The target is a GntR family transcriptional regulator from Neobacillus.

Target sequence: MKVTKKGNQPLYKQIADYIRQKVDDGEWSVGYQIPPEIRLCEQFNVSRITIVKALERLVEEGLLVREQGKGTFVALPALSTESVELMSFTEEMKRKGKNPGSKVLSKSWSKPNIGIRERLKLGPSERVLSIKRLMMADDLPLGIQTSYLPEKHFPELMNHVTDNVSLYSVLQEHYGTIITQAIETYRAVQLDEEEKELLEVEHTETGFKVERLSFVGDMPVEFVHSIMRADHTYYSVKLVRKGF

Starting minibinder sequence: SYPEIKVRYDISAEDANKGDDFFFNPDLREAVMALLRAAANGLDLDEARRIAREIAKKYGAQISLRVVDS

Folding the sequences together gives this model.
Amino acid sequence: MKVTKKGNQPLYKQIADYIRQKVDDGEWSVGYQIPPEIRLCEQFNVSRITIVKALERLVEEGLLVREQGKGTFVALPALSTESVELMSFTEEMKRKGKNPGSKVLSKSWSKPNIGIRERLKLGPSERVLSIKRLMMADDLPLGIQTSYLPEKHFPELMNHVTDNVSLYSVLQEHYGTIITQAIETYRAVQLDEEEKELLEVEHTETGFKVERLSFVGDMPVEFVHSIMRADHTYYSVKLVRKGF
Amino acid sequence: SYPEIKVRYDISAEDANKGDDFFFNPDLREAVMALLRAAANGLDLDEARRIAREIAKKYGAQISLRVVDS
């Protein structure tokens, strides 16, 4: 890419605008490491002073962040107190008239493993409903969610959960249960082949695993693990770069 | 090794009723996922924790970040 010495803008502003465009278009996502200054000098055919000035401006604006000894990265502008215009994938889908939905992949009563049993404070003979669902916006897969809910709190819950049914609406309407707090754990994972097929992911091996324990007051009522696609879809490319 | 982010937050009755089973607080979740992505791509751990504190303050949450051995 080349910049021109002629025109209305100094070279460093042209380079800053190019980098801003890469971020705004989503080619460089949050956390992406900007090419080293030497590579940028070569790419733009400009002096190092010009590159440093462009990068300093973007750091001052909060678009980039320097990490001593590691490089320069696309910052998280949504993390400032002034990033009020962020839009989640779900909000963007709703604004575009997309309908959230779900497909039940399996559901069964079972005794949970020890980890789930302890999280839900269940006795050794107590069962949970296990519900595996593909979560969608219209026909677009968002993630795979497996929910575990104690039978003692939600007898006959299986009969109320079918395709496109909101689980939390069922909990409120049939059981008077309203979740009041959650604890979540997030980590990056590699998607396996089944997850890639279900999520219709062609180009990335990476997803997010989210585990959630949900409470009514201090009483745990639901444990969930979710596998989420990392890319959030083509529909949100510009908005994803501004918020995530 | 992998970064892991733990988040605890309250859910208003309004948010519990929004019908999005996947996200109780989509803005908080997106911020946490963006931070996790940055940490996995080499953002300094002390800076990542500073950002986690800002997210926690903005959304009224408790957030911690640790590195988990693989």

Every structure and binding outcome here came from computational prediction, and none was measured in an experiment.

The first mutant combined R to I at position 37, L to R at position 43 and E to N at position 54. With the starting design as the parent sequence, predicted affinity stayed at baseline. In the binder's first helix, R37 had only grazed the target, whereas I37 packed against target F208. The loop residue R43 reached target F73, and position 54 made no lasting contact either way. The new packing brought no net benefit, and the mutations were dropped.

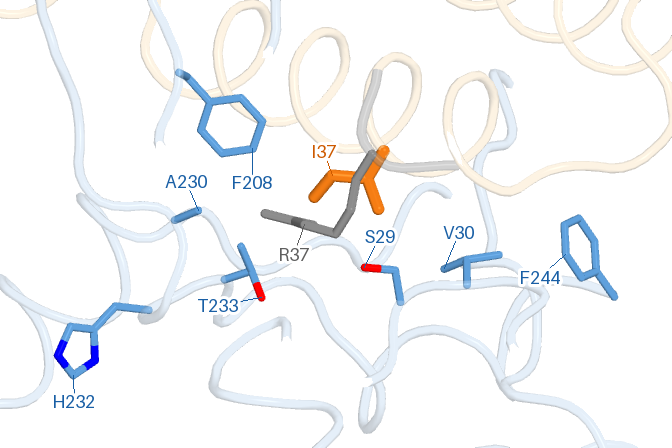
R to I at binder position 37 near target F208 and A230, with the old side chain in gray, the new one in orange and target residues in blue. Here and below, any dashes link polar atoms that lie close in one sampled model; some don't hold up in repeat predictions, and the text doesn't count them.

Mutating I to R at position 5, F to Q at position 23 and N to V at position 41 sharply reduced predicted affinity. I5 had paired its backbone with target Y186, F23 had brushed target M228, and N41 had no stable partner. The mutant could not be placed reliably on the target, so it was discarded with no new contacts to examine. A charge in the pairing strand or the loss of an aromatic loop residue might have been responsible, but neither was tested alone.

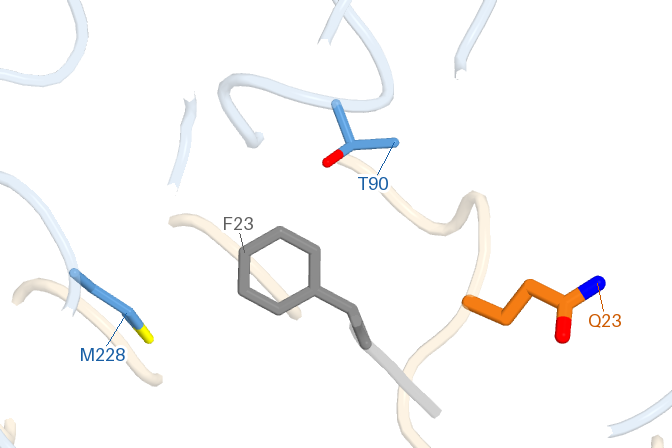
F to Q at binder position 23, overlaid on the parent's pose beside target T90 and M228.

With E to A at position 30, the modelled association seemed to improve. E30, in the first helix, had no lasting contact, while A30 packed against target Y235. Binder D27 also settled against target S88, although F22 lost a backbone hydrogen bond to target R212. A small nonpolar side chain probably let the helix approach more comfortably than an unpaired charge did. This mutant became the parent sequence.

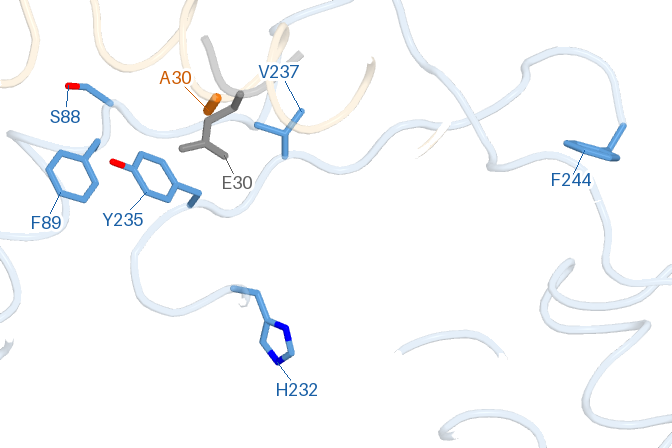
E to A at binder position 30, with target S88, F89 and Y235 nearby.

Changing R to Q at position 37 was expected to leave binding about as tight as in the parent sequence. R37 had hydrogen bonded to the backbone of target A230, whereas Q37 hydrogen bonded to target S29 and packed against S29 and F208. This looked like an even trade of polar partners, and the parent stayed.

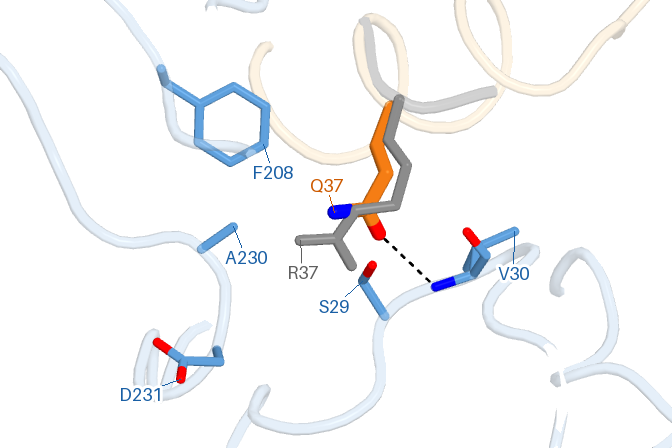
R to Q at binder position 37 among target S29, F208 and A230.

The mutant with R to T at position 29 was predicted to bind more tightly than the parent sequence. This first-helix arginine had formed a salt bridge with target E184 and packed against target M228, but it also lay close to the positive charge of target R212. Threonine gave up those contacts while keeping the hydrogen bond and packing with target Y186, and binder F22 regained its backbone bond to R212. Relief from charge repulsion may have outweighed the lost salt bridge. T29 was carried forward alongside A30.

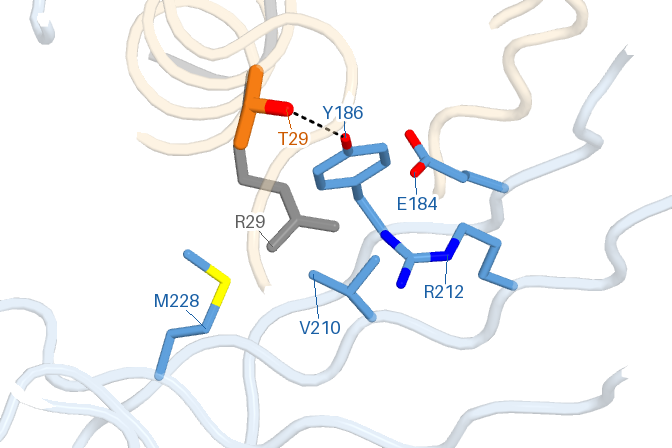
R to T at binder position 29, surrounded by target E184, Y186 and R212.

Mutating D to E at position 46 produced equivalent predicted binding. Neither acid held a contact with the target from this spot in the second helix, so the extra length had little to offer. Binder R37 lost its packing on target F208 at no apparent cost, and the parent sequence was kept.

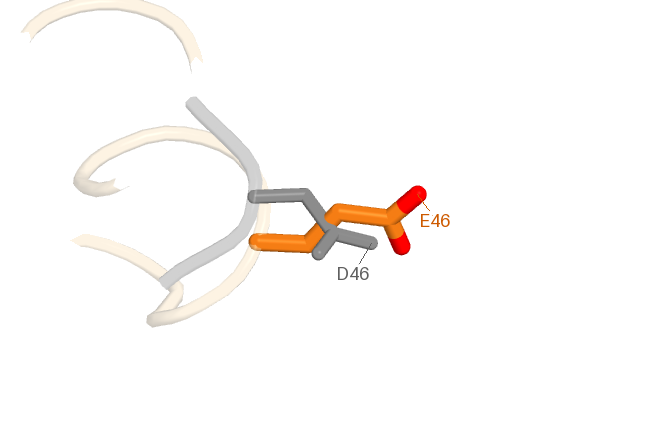
D to E at binder position 46, with no target residue near enough to show.

Together, D to N at position 21, A to Y at position 38 and E to M at position 47 kept computed affinity at baseline. The loop residue D21 had made a salt bridge with target R133 and hydrogen bonds to target S166, L167 and R212, yet N21 retained only packing on S166. On the helices, Y38 gained packing against target V30 and L76, and M47 also reached L76. These nonpolar contacts may have offset the lost polar network, so the result did not show that D21 was dispensable. None of the mutations was adopted.

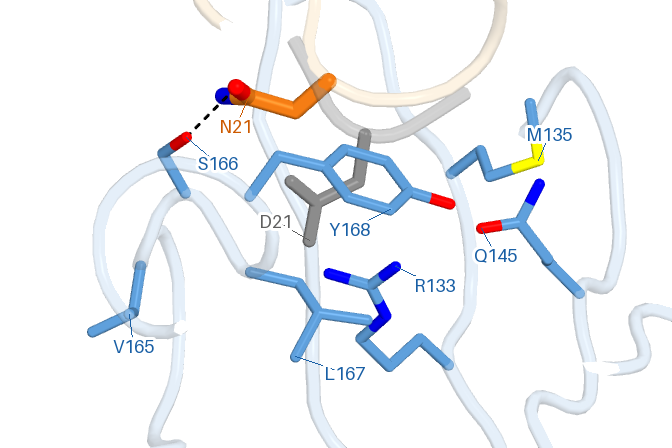
D to N at binder position 21 beside target R133, S166, L167 and Y168.

The combination of P to V at position 3, N to R at position 17 and F to L at position 22 was neutral for predicted affinity. Position 3 still only skimmed target Y186 and R187, and R17 replaced a hydrogen bond to target Q172 with packing. In the loop, L22 lost the ring's contacts with target G143 and Q145 but still lay against M135, L142 and M228. Leucine apparently covered enough of this hydrophobic patch, though the parent sequence remained in place.

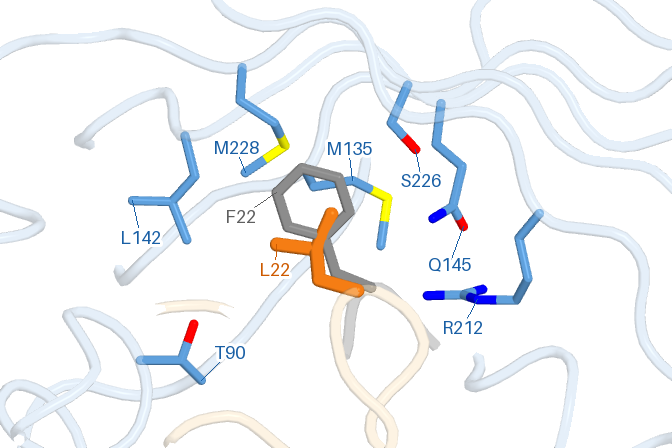
F to L at binder position 22 near target M135, L142 and M228.

With E to Q at position 54, the predicted association seemed to hold. E54 had grazed target T81 from the second helix, and the uncharged Q54 packed against target L79. That contact was probably too peripheral to matter, and it was not carried forward.

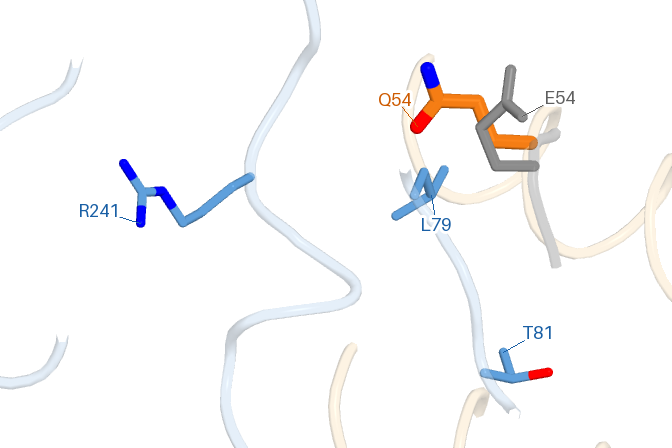
E to Q at binder position 54, with target L79, T81 and R241.

Changing I to Y at position 11 was expected to weaken binding greatly relative to the parent sequence. Just past the binder's strand, I11 had packed against target T180 and Q181 and paired its backbone with T180. Y11 kept all of this and added packing on target I179, so the contacts did not explain the loss. The larger ring may have strained the loop, and isoleucine was retained.

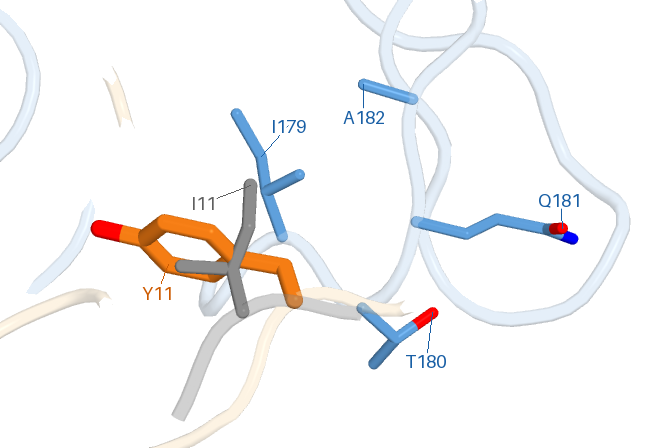
I to Y at binder position 11 alongside target I179, T180 and Q181.

The mutant with M to L at position 33 was predicted to bind about as tightly as the parent sequence. From the first helix, both side chains packed against target Y186, F208 and M228, and leucine also touched Y235. This nonpolar surface seemed to accept either similarly sized residue, and methionine stayed.

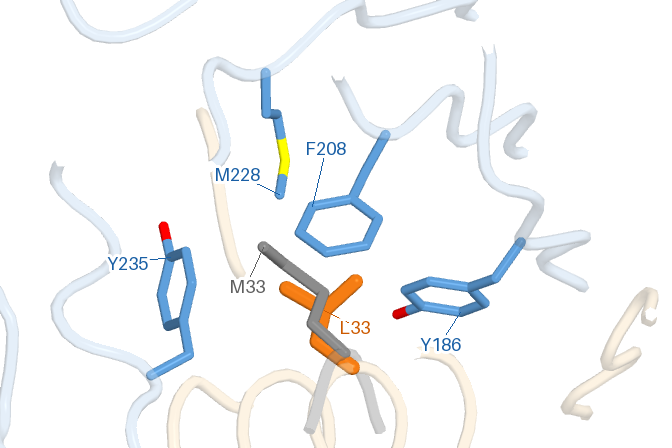
M to L at binder position 33 against target Y186, F208, M228 and Y235.

Mutating D to E at position 10 gave equivalent modelled binding. Both acids, at the end of the binder's strand, made only glancing contact with target T180 and Q181. Binder M33 picked up packing on target Y235, but the mutant did not replace the parent sequence.

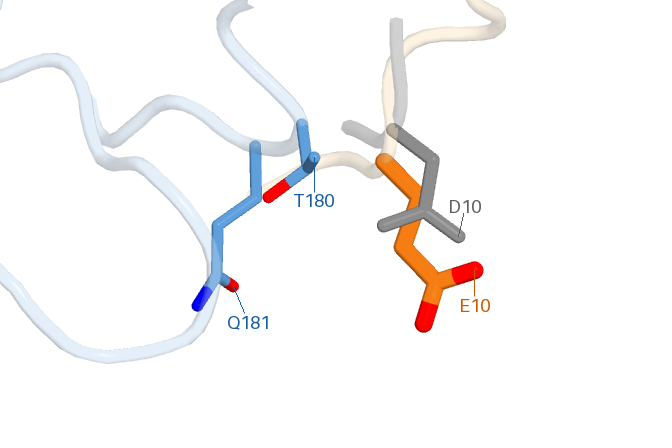
D to E at binder position 10 next to target T180 and Q181.

Changing E to A at position 54 left predicted affinity at baseline. Alanine lost the faint contact with target T81, and elsewhere binder F23 shifted from target F89 to T90. Like the earlier glutamine, it suggested that this side chain contributed little, and E54 was kept.

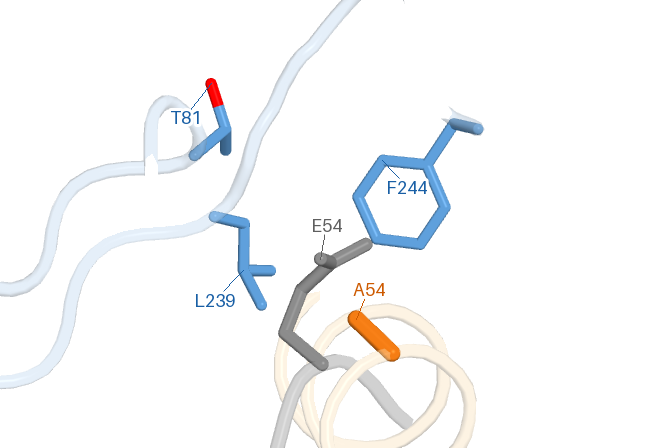
E to A at binder position 54, with target T81, L239 and F244.

The mutation of D to L at position 10 was neutral for computed affinity. Leucine skimmed target T180 and Q181 just as aspartate had. With so little contact, neither charge nor hydrophobicity seemed important here, and the parent sequence stood.

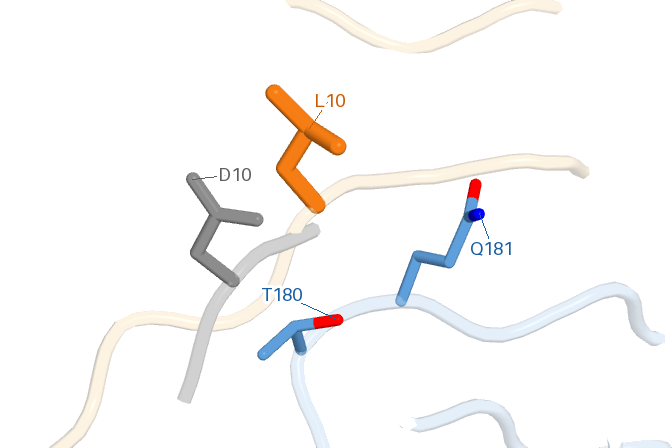
D to L at binder position 10 beside target T180 and Q181.

With R to F at position 50, the modelled association seemed unchanged. R50, in the second helix, had grazed target L79. F50 packed against target R241, which also formed a salt bridge with binder E47. These additions brought no predicted gain, and the mutation was left behind.

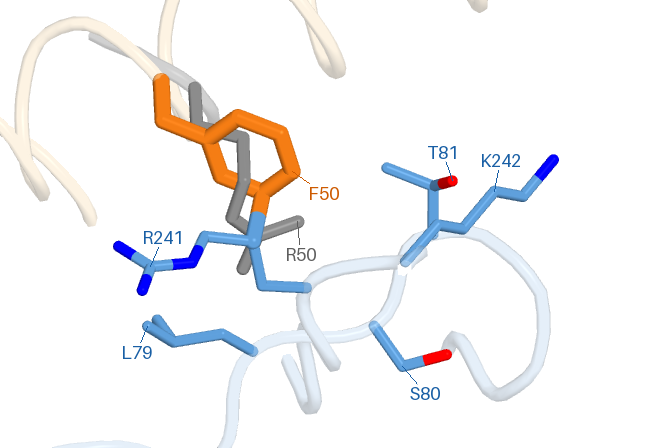
R to F at binder position 50 near target L79 and R241.

Combining F to L at position 22, D to R at position 27 and R to Q at position 37 was expected to tighten binding over the parent sequence. L22 again kept the hydrophobic contacts with target M135, L142 and M228, and Q37 packed on target F208 as arginine had. In the first helix, D27 had only brushed target M87 and S88, whereas R27 formed a salt bridge with target E91. Binder P26, A30 and A34 gained packing on target E91, S88 and Y234 respectively, while Y2 lost a hydrogen bond to target R187 and F23 left target F89.

The new charge pair was a plausible source of the gain, since the other two mutations had appeared in neutral mutants, but R27 was never tested alone. All three were kept.

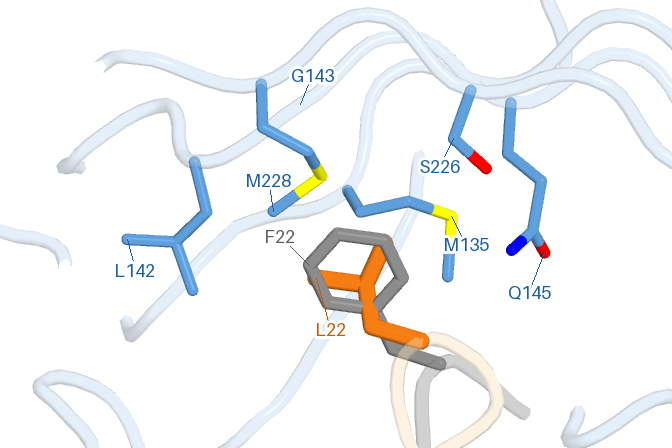
F to L at binder position 22 among target M135, L142, Q145 and M228.

That mutant was the best design overall, carrying L22, R27, T29, A30 and Q37. It was predicted to bind far better than the starting design, with a confidently modelled interface.

Final sequence: SYPEIKVRYDISAEDANKGDDLFFNPRLTAAVMALLQAAANGLDLDEARRIAREIAKKYGAQISLRVVDS

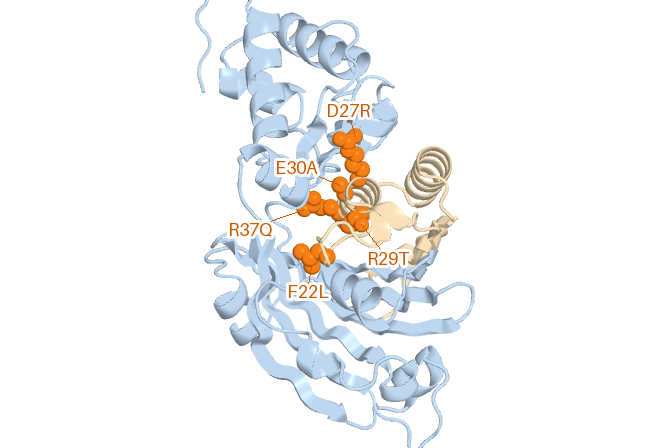
The final complex, with the target in pale blue, the binder in pale orange and the side chains that differ from the start as orange spheres.

For this target, the predictions favored a binder strand whose residues 5, 7, 9 and 11 paired their backbones with target Y186, E184, A182 and T180. In the following loop, the best design kept D21 against target R133 and S166, phenylalanines at 23 and 24, and a hydrophobic residue at 22, where leucine served. Its first helix laid nonpolar residues 32, 33 and 36 over target Y186, with the latter two also reaching F208. The favored additions on that helix were an uncharged threonine at 29, a small alanine at 30 and, less certainly, an arginine at 27 facing target E91.

The predictions argued against tyrosine at 11, arginine at 29 near target R212, glutamate at 30, and the combination of R5, Q23 and V41. Changes at the peripheral binder positions 10, 46, 50 and 54 made little predicted difference, even when they added contacts.